# Walking a nanobody across the surface of VapC

The target is ribonuclease VapC from bacteria, the toxin half of a toxin–antitoxin pair. The chain modelled here may be only one domain of it.

Target sequence: MPSTPTEALLDVNVVIASVFADHVNHAVARKFVEGLARFHTTPTIQGGFLRFATRPWKNERKEEQPPRLTMAAALARLREFTSVSGHAFLPDDAPFTNLGLRSMQGHRQWTDAYLLHLARAHGLALVSLESRMSNLDDAAKPVLFVVA

The binder is a nanobody, a single antibody domain that reaches its target mostly through three loops, the CDRs.

Starting binder sequence: QVQLVESGGGSVQAGGSLRLSCAASGNTSSIKQMGWFRQAPGKEREGVAALRTSDGNTYYADSVKGRFTVSLDNAKNTVYLQMNSLKPEDTALYYCAANAGGSGALGFFRGFVDYWGQGTQVTVSA

Here is the predicted structure of the unmutated complex.
């Protein structure tokens, strides 16, 4: 049974859920991150948050919505999140050319595979809301922890 | 969304008292915790006092226990900070803060906050 980590790299979906109080997974994501002694964001994750926050989106009724935030507001929200006690910056220091990946098929899988590799290289768990990226992980020594 | 507006800051001599107010508007029923942070020049922002809205449980930083009291007026959606026996060390910009989730005062004081006010200055002269 994998143990709950005390230190982790956060996938972008966890950051998003933790920051936006009206996110469907806000309560579970926020509670999980609050339980970590240490948690990391990398420029890749921070950039993913900024893109999510500033792009148009569709609500539950499939109606087009304007961006959730301006870029200035999104940067302010990211600054507040990264100022939380226990947050530590993690550089994007693993070259993509060194990824030894299996079963990678789509453009989205590059980011997932990279984050798994980066977490492993730094001795960290990767915490995510998404279980499907487990097929990119090392089955014998996994680093992915899925928040449920 | 929630908006927070602080008032009641000002200047006072050591030993004096001030009462800060923070009016919440918008989706206030979603708020689970409210409280106060402060930031002195050159220092990190720190938690001062917090209140859980469901039961009124309160939490305080050690530096203000016995001197500061946080309270909530549900009818006005307003949280107060009564500051007594003020010291020069209490001089800071005071921020109202709230969250829609979280597990308690420890998370709140770490900075797991969903909504911030703009801040109100408190200055305590010797």

Residues are numbered sequentially along each chain. Every structure and every change in binding described below was computed, not measured at the bench.

The site on VapC is built mainly from helices carrying S18, V19, H26, R30, V33 and E34, with E80 on another helix. Strand residue F39 and the loop residues A21, L36, V84, S85 and G86 complete it. It therefore offers a greasy patch (V33, F39, V84) beside charged groups (R30, E34, E80).

In the starting model, the long CDR3 loop does most of the work. The binder's F112 fills the greasy patch, and D114 forms a salt bridge with the target's R30. R110 hydrogen-bonds to the backbone of E34, L36 and S85, while S103 bonds to E34. From the framework, R45 and W116 both reach E80. Each variant below is compared with the working design, the best binder found up to that point.

## G102K and R110S

Predicted affinity for the target after G102K and R110S was greatly reduced, so the working design stayed as it was. Both residues are in CDR3. G102 only brushed the target's R30 and E34, whereas R110 held the backbone of E34, L36 and S85. The variant had no reliable modelled placement, so its new contacts cannot be read. Serine is probably too short to replace arginine's reach, but the lysine may also have contributed.

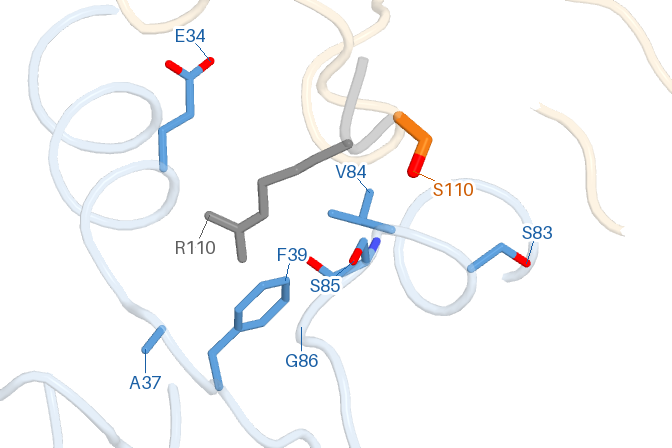
R110S, laid onto the earlier design's pose (old side chain gray, new one orange, target residues blue), near the target's E34, V84 and S85. In every panel, a dashed line is a polar contact in that particular model; the text counts only contacts that most of the models share.

## G104D

The complex between the target and the G104D variant was predicted to bind about as tightly as the working design, and the mutation was not carried forward. G104, in CDR3, had no steady contact with the target. D104 placed a negative charge close to the target's E34, also negative. That pairing is unfavorable in principle, but perhaps too exposed or too loose to matter much here.

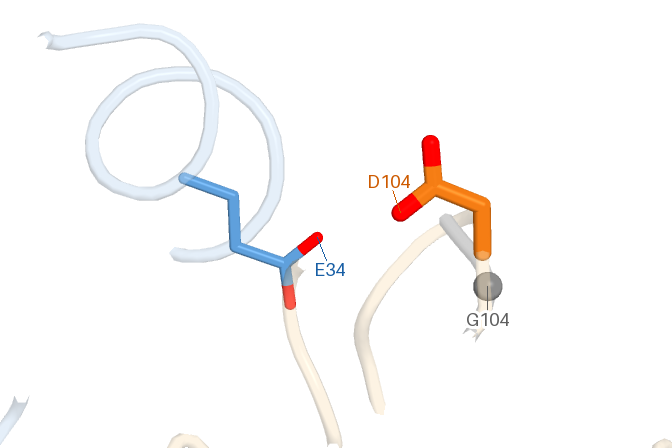
G104D, shown with the target's E34.

## G107M and D114Y

Binding verdict, G107M with D114Y in the binder: much worse, as predicted, and the working design was kept. G107 had touched the target's E34 only lightly. D114 packed against A21 and paired its negative charge with the positive R30. Tyrosine carries no such charge, so losing the salt bridge is a likely part of the problem. The model could not settle on a pose, and the two mutations cannot be separated.

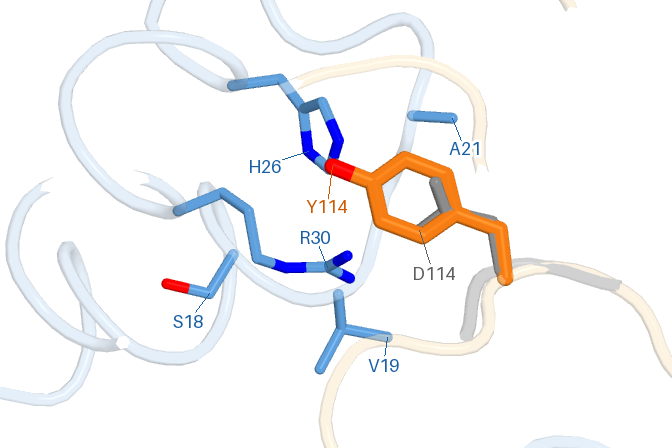
D114Y, laid onto the earlier design's pose, near the target's A21, H26 and R30.

## V113E and D114Y

When V113E and D114Y were introduced into the working design, predicted binding to the target declined sharply; neither was kept. V113 made only a glancing contact with the target's R30, while its neighbor D114 held the salt bridge to that residue. E113 brought a new negative charge to the area, but this evidently did not make up for the loss of D114. With no dependable pose, it is unclear where the glutamate would go.

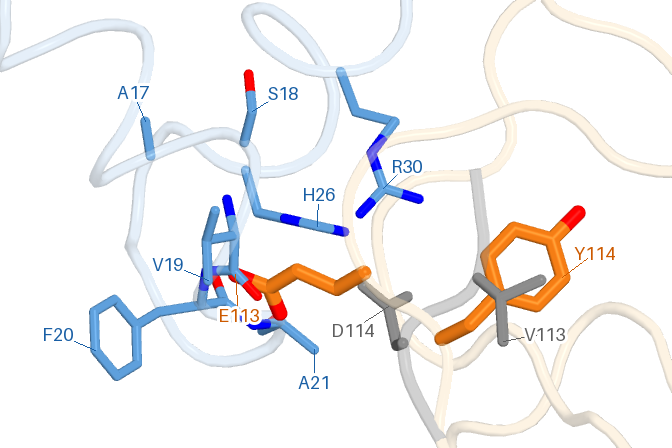
V113E and D114Y, laid onto the earlier design's pose, near the target's A21, H26 and R30.

## G102D and G111R

G102D and G111R in the binder were expected to lower affinity for the target by a large margin, and the working design did not change. G102 lightly touched the target's R30 and E34; G111 lay lightly against V84, next to the greasy patch. Arginine is far bulkier than glycine and charged, a poor match for that spot. D102 might also have been repelled by E34. The prediction gave no trustworthy interface to decide between them.

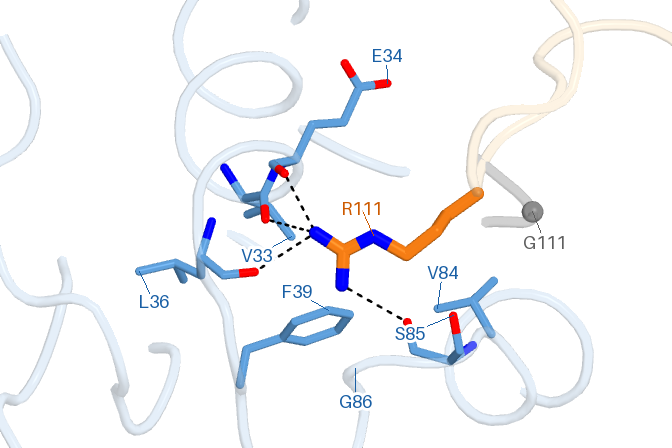
G111R, shown with the target's V33, F39, V84 and S85.

## G107A and D114Y

Predicted affinity for the target after G107A and D114Y was again much reduced, and the working design carried on unaltered. G107A is a small change at a position that barely met the target's E34. D114Y once more removed the charge that paired with R30. The pose was lost here too, so the contacts do not assign blame, although the lost salt bridge is the more substantial change.

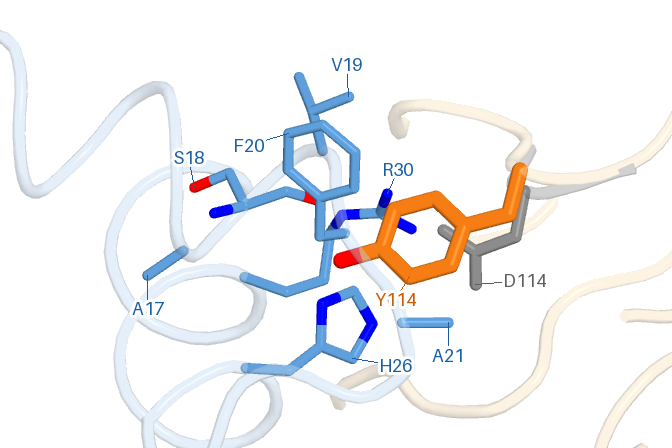
D114Y, laid onto the earlier design's pose, near the target's A21, H26 and R30.

## G101S and L106R

The complex between the target and the G101S and L106R variant was predicted to bind more tightly than the working design, and both mutations were carried forward. S101 kept the light contact with the target's H26 and added light ones with R30 and E34. Position 106, also in CDR3, had no steady contact before or after. Meanwhile, R45 lost its salt bridge with E80, and the backbone of S103 lost its hydrogen bond to E34. The listed contacts therefore do not explain the gain, nor show which mutation produced it.

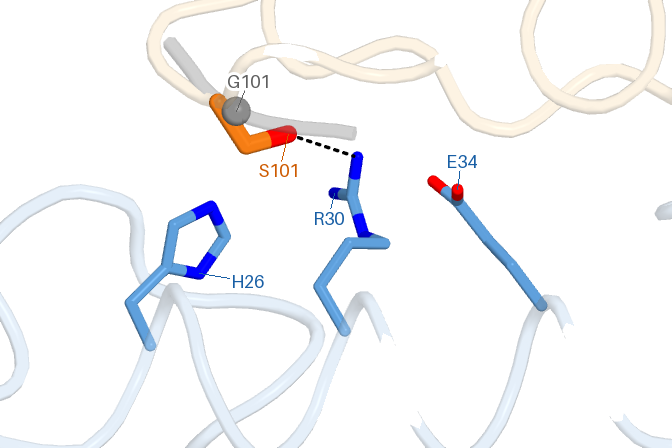
G101S, shown with the target's H26, R30 and E34.

## G111P

Binding verdict, G111P in the binder: much worse, by prediction, so glycine stayed in the working design. This mutation was tried alone, so the drop belongs to it. G111 had only a slight contact with the target's V84, which suggests that its value lies less in what it touches than in being small and flexible. Proline is bulkier and stiffens the chain, and the model found no convincing pose with it.

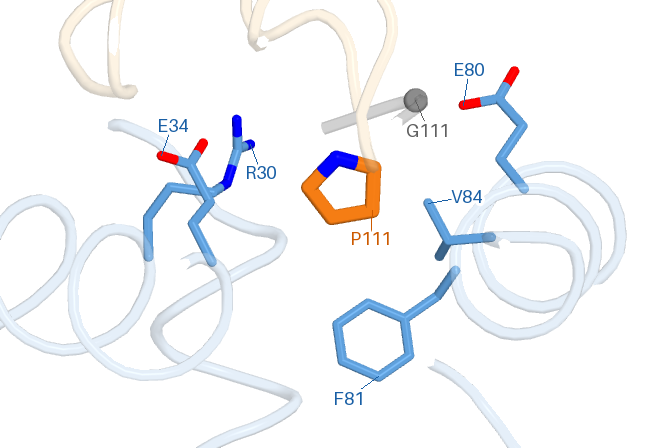
G111P, shown with the target's R30, E34 and V84.

## R110I and F112W

When R110I and F112W were introduced into the working design, predicted binding to the target fell steeply, and both were dropped. R110 had bonded to the backbone of the target's E34, L36 and S85; F112 had packed among R30, V33, E34, F39 and V84. Isoleucine cannot form those side-chain hydrogen bonds, and tryptophan may be too large for phenylalanine's place. No firm pose emerged to show which mattered more.

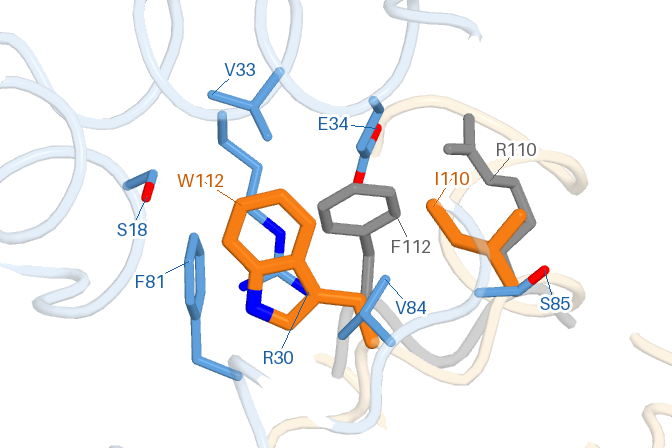
R110I and F112W, shown with the target's V33, E34, V84 and S85.

## R110F and F112Y

R110F and F112Y in the binder were expected to lower affinity for the target greatly, and the working design was retained. Phenylalanine at 110 gives up arginine's hydrogen bonds to the target's E34, L36 and S85. Tyrosine at 112 keeps the aromatic ring but adds a polar hydroxyl, which may sit badly beside V33, F39 and V84. The placement was too uncertain to separate the two effects.

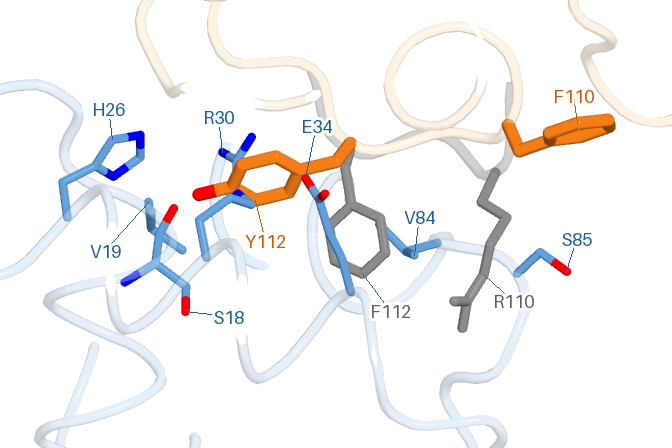
R110F and F112Y, laid onto the earlier design's pose, near the target's R30, E34, V84 and S85.

## F112Y and Y115V

Predicted affinity for the target after F112Y and Y115V was much reduced, leaving the working design in place. F112 was the main occupant of the greasy patch, while Y115, near the end of CDR3, only grazed the target's A21. Tyrosine's extra hydroxyl at 112 is a plausible cause, but V115 also removed an aromatic ring. The model offered no secure interface for comparison.

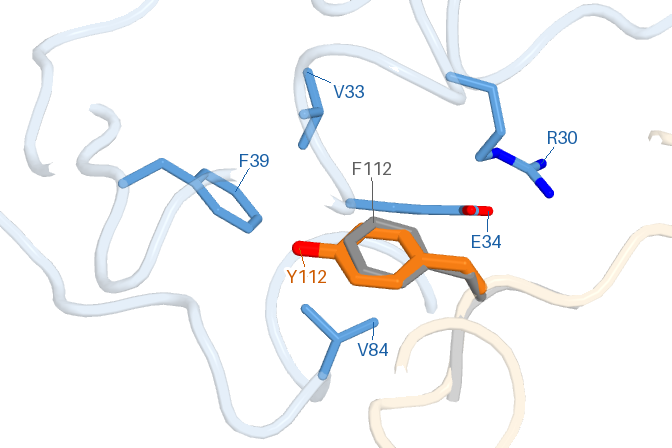
F112Y, shown with the target's V33, F39 and V84.

## S101A and F112E

The complex between the target and the S101A and F112E variant was predicted to bind far less tightly than the working design, which kept both S101 and F112. S101 lightly touched the target's H26, R30 and E34. F112 had the larger role, packed against V33, F39 and V84. A charged glutamate is poorly suited to greasy surroundings, and E34 nearby is negative as well. The pose was not dependable, and the part played by S101A remains unknown.

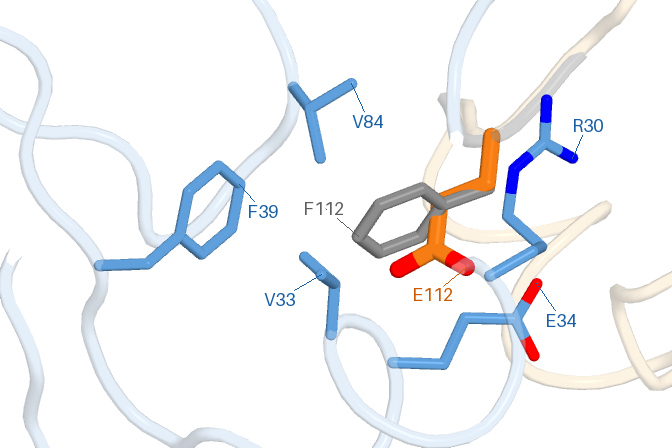
F112E, laid onto the earlier design's pose, near the target's V33, E34, F39 and V84.

## R52S

When R52S was introduced into the working design, predicted binding to the target improved, and the mutation was carried forward. It was made alone, so the gain is its own. Yet position 52, in CDR2, had no steady contact with the target as arginine or as serine. The one recorded gain was elsewhere: Y115 now packed against A21. How a change at 52 would bring that about is not evident from the contacts.

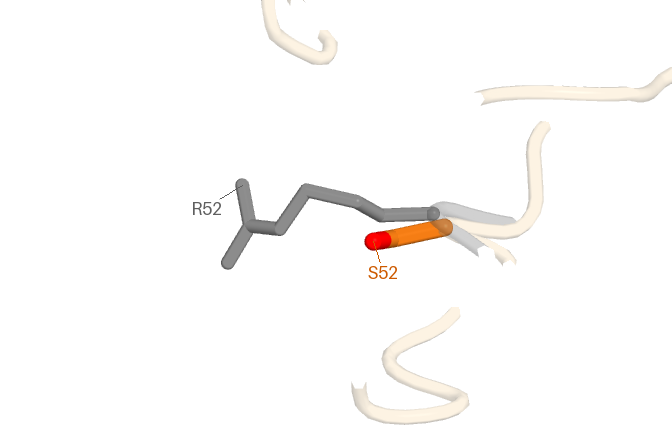
R52S in CDR2, with no target residue close enough to be drawn.

## S103N and G111F

S103N and G111F in the binder were expected to lower affinity for the target by a wide margin, so neither entered the working design. S103 hydrogen-bonded to the target's E34, and G111 lay lightly against V84. Asparagine can also hydrogen-bond but is larger than serine. Phenylalanine is much larger than glycine, and crowding at 111 is a reasonable suspicion. The interface could not be modelled with confidence, so the suspicion stays untested.

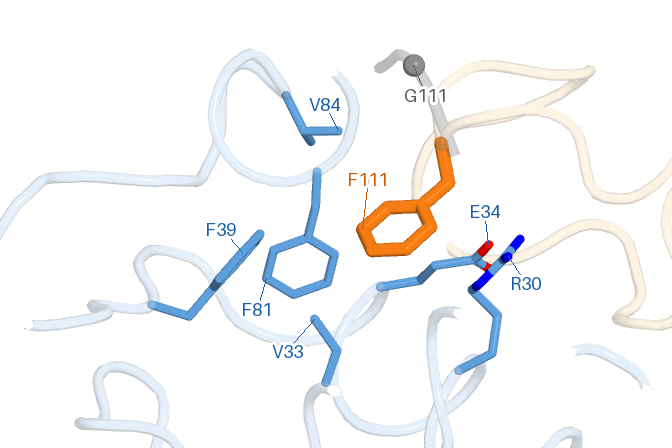
G111F, shown with the target's V33, F39 and V84.

## N99D and F112Y

Predicted affinity for the target after N99D and F112Y was greatly reduced, and the working design remained the reference. N99, at the start of CDR3, just reached the target's R30; an aspartate there might have been expected to welcome that positive charge. Any such benefit did not offset the rest. F112Y again put a hydroxyl into the greasy patch, a possible reason, though the uncertain pose cannot confirm it.

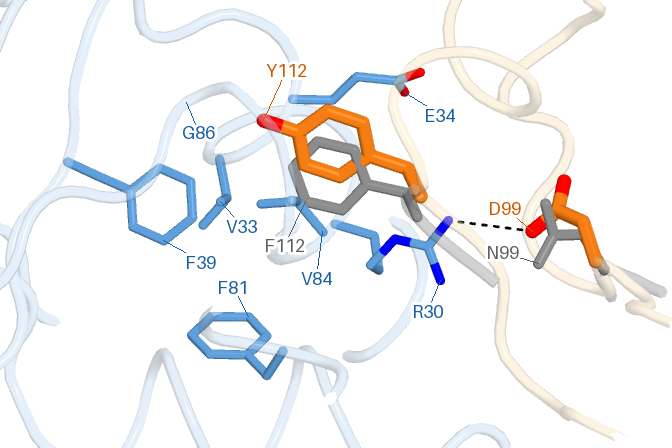
N99D and F112Y, shown with the target's R30, V33, F39 and V84.

## F108W and Y115F

The complex between the target and the F108W and Y115F variant was predicted to bind more tightly than the working design, and both mutations were carried forward. Position 108 had no steady contact with the target before or after. F115 still packed against A21, now without tyrosine's hydroxyl, which may suit that small nonpolar neighbor. R106, introduced earlier, also gained a hydrogen bond to the backbone of E34. The two mutations were not tested apart.

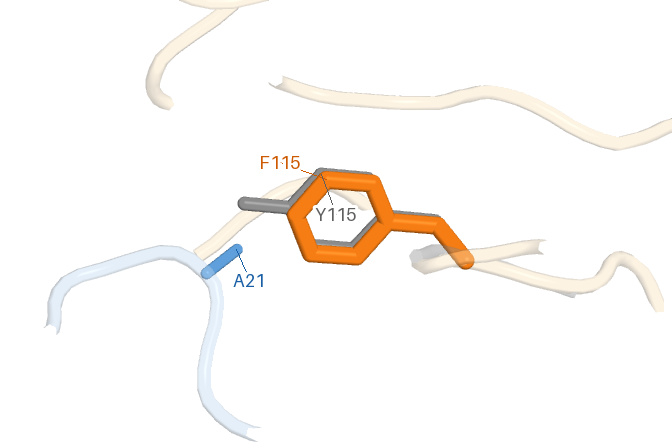
Y115F, shown with the target's A21.

## F112Y and F115I

Binding verdict, F112Y with F115I in the binder: much worse, as predicted, and the working design was left alone. This time the altered contacts could be read. Y112 still packed against the target's E34, F39 and V84, but no longer against R30 and V33. I115 lost its steady contact with A21. R110 gave up its side-chain bonds to the backbone of E34 and S85, bonding instead to the backbone of A37 and the side chain of S85. A poorer fit in the greasy patch is a fair inference, but the share owed to each mutation is unresolved.

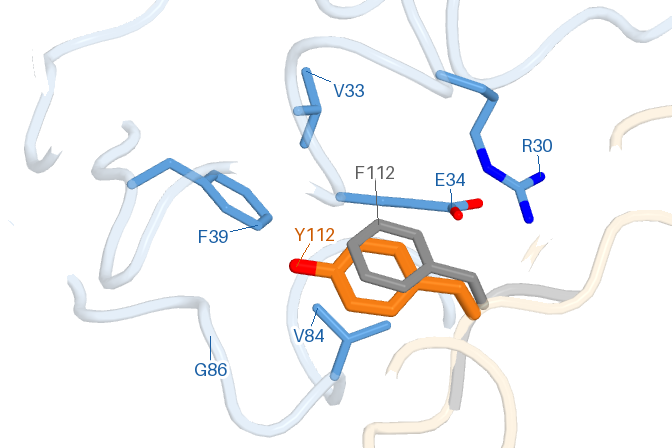
F112Y, shown with the target's R30, V33, F39 and V84.

## The final design

The best design combines R52S, G101S, L106R, F108W and Y115F, and is predicted to bind far better than the starting binder.

Final binder sequence: QVQLVESGGGSVQAGGSLRLSCAASGNTSSIKQMGWFRQAPGKEREGVAALSTSDGNTYYADSVKGRFTVSLDNAKNTVYLQMNSLKPEDTALYYCAANASGSGARGWFRGFVDFWGQGTQVTVSA

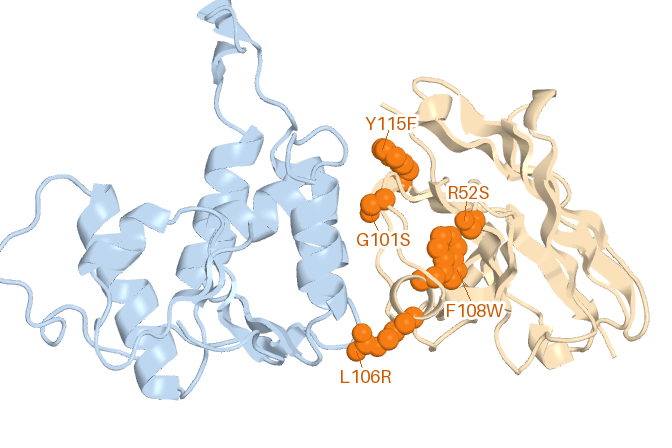
The whole final complex, with the target pale blue, the binder pale orange and the side chains that differ from the start shown as orange spheres.

## What this target wants from a binder

The predictions favor a CDR3 that pairs one aromatic anchor with well-placed polar and charged groups. At 112, phenylalanine fills the patch formed by the target's R30, V33, E34, F39 and V84. Tyrosine, tryptophan and glutamate all accompanied large predicted losses, so a nonpolar ring of just that size looks best, although each was tested alongside another mutation.

At 110, keep a long side chain able to form several hydrogen bonds. Arginine reaches the backbone of E34, L36 and S85; serine, isoleucine and phenylalanine all coincided with steep declines, again never alone. At 114, keep a negative charge for R30. In the final model D114 also bonds to H26, and every variant with tyrosine there fared much worse, whatever its partner.

At 111, keep glycine. Proline failed in the predictions on its own, and arginine and phenylalanine did so in company, which points to a need for little bulk. S103 bonds to E34 and is worth preserving, though its replacement was never isolated. An aromatic residue at 115 suits A21; valine and isoleucine appeared only in losing pairs that also altered F112.

Serine at 101 and arginine at 106 arrived together, and in the final model they meet R30 and the backbone of E34. Position 104 tolerated aspartate without benefit. Serine at 52 helped on its own without touching the target, a reminder that contacts do not explain every predicted gain.

Above all, avoid polar or oversized groups in the greasy patch, bulk at 111, and the loss of the charge facing R30.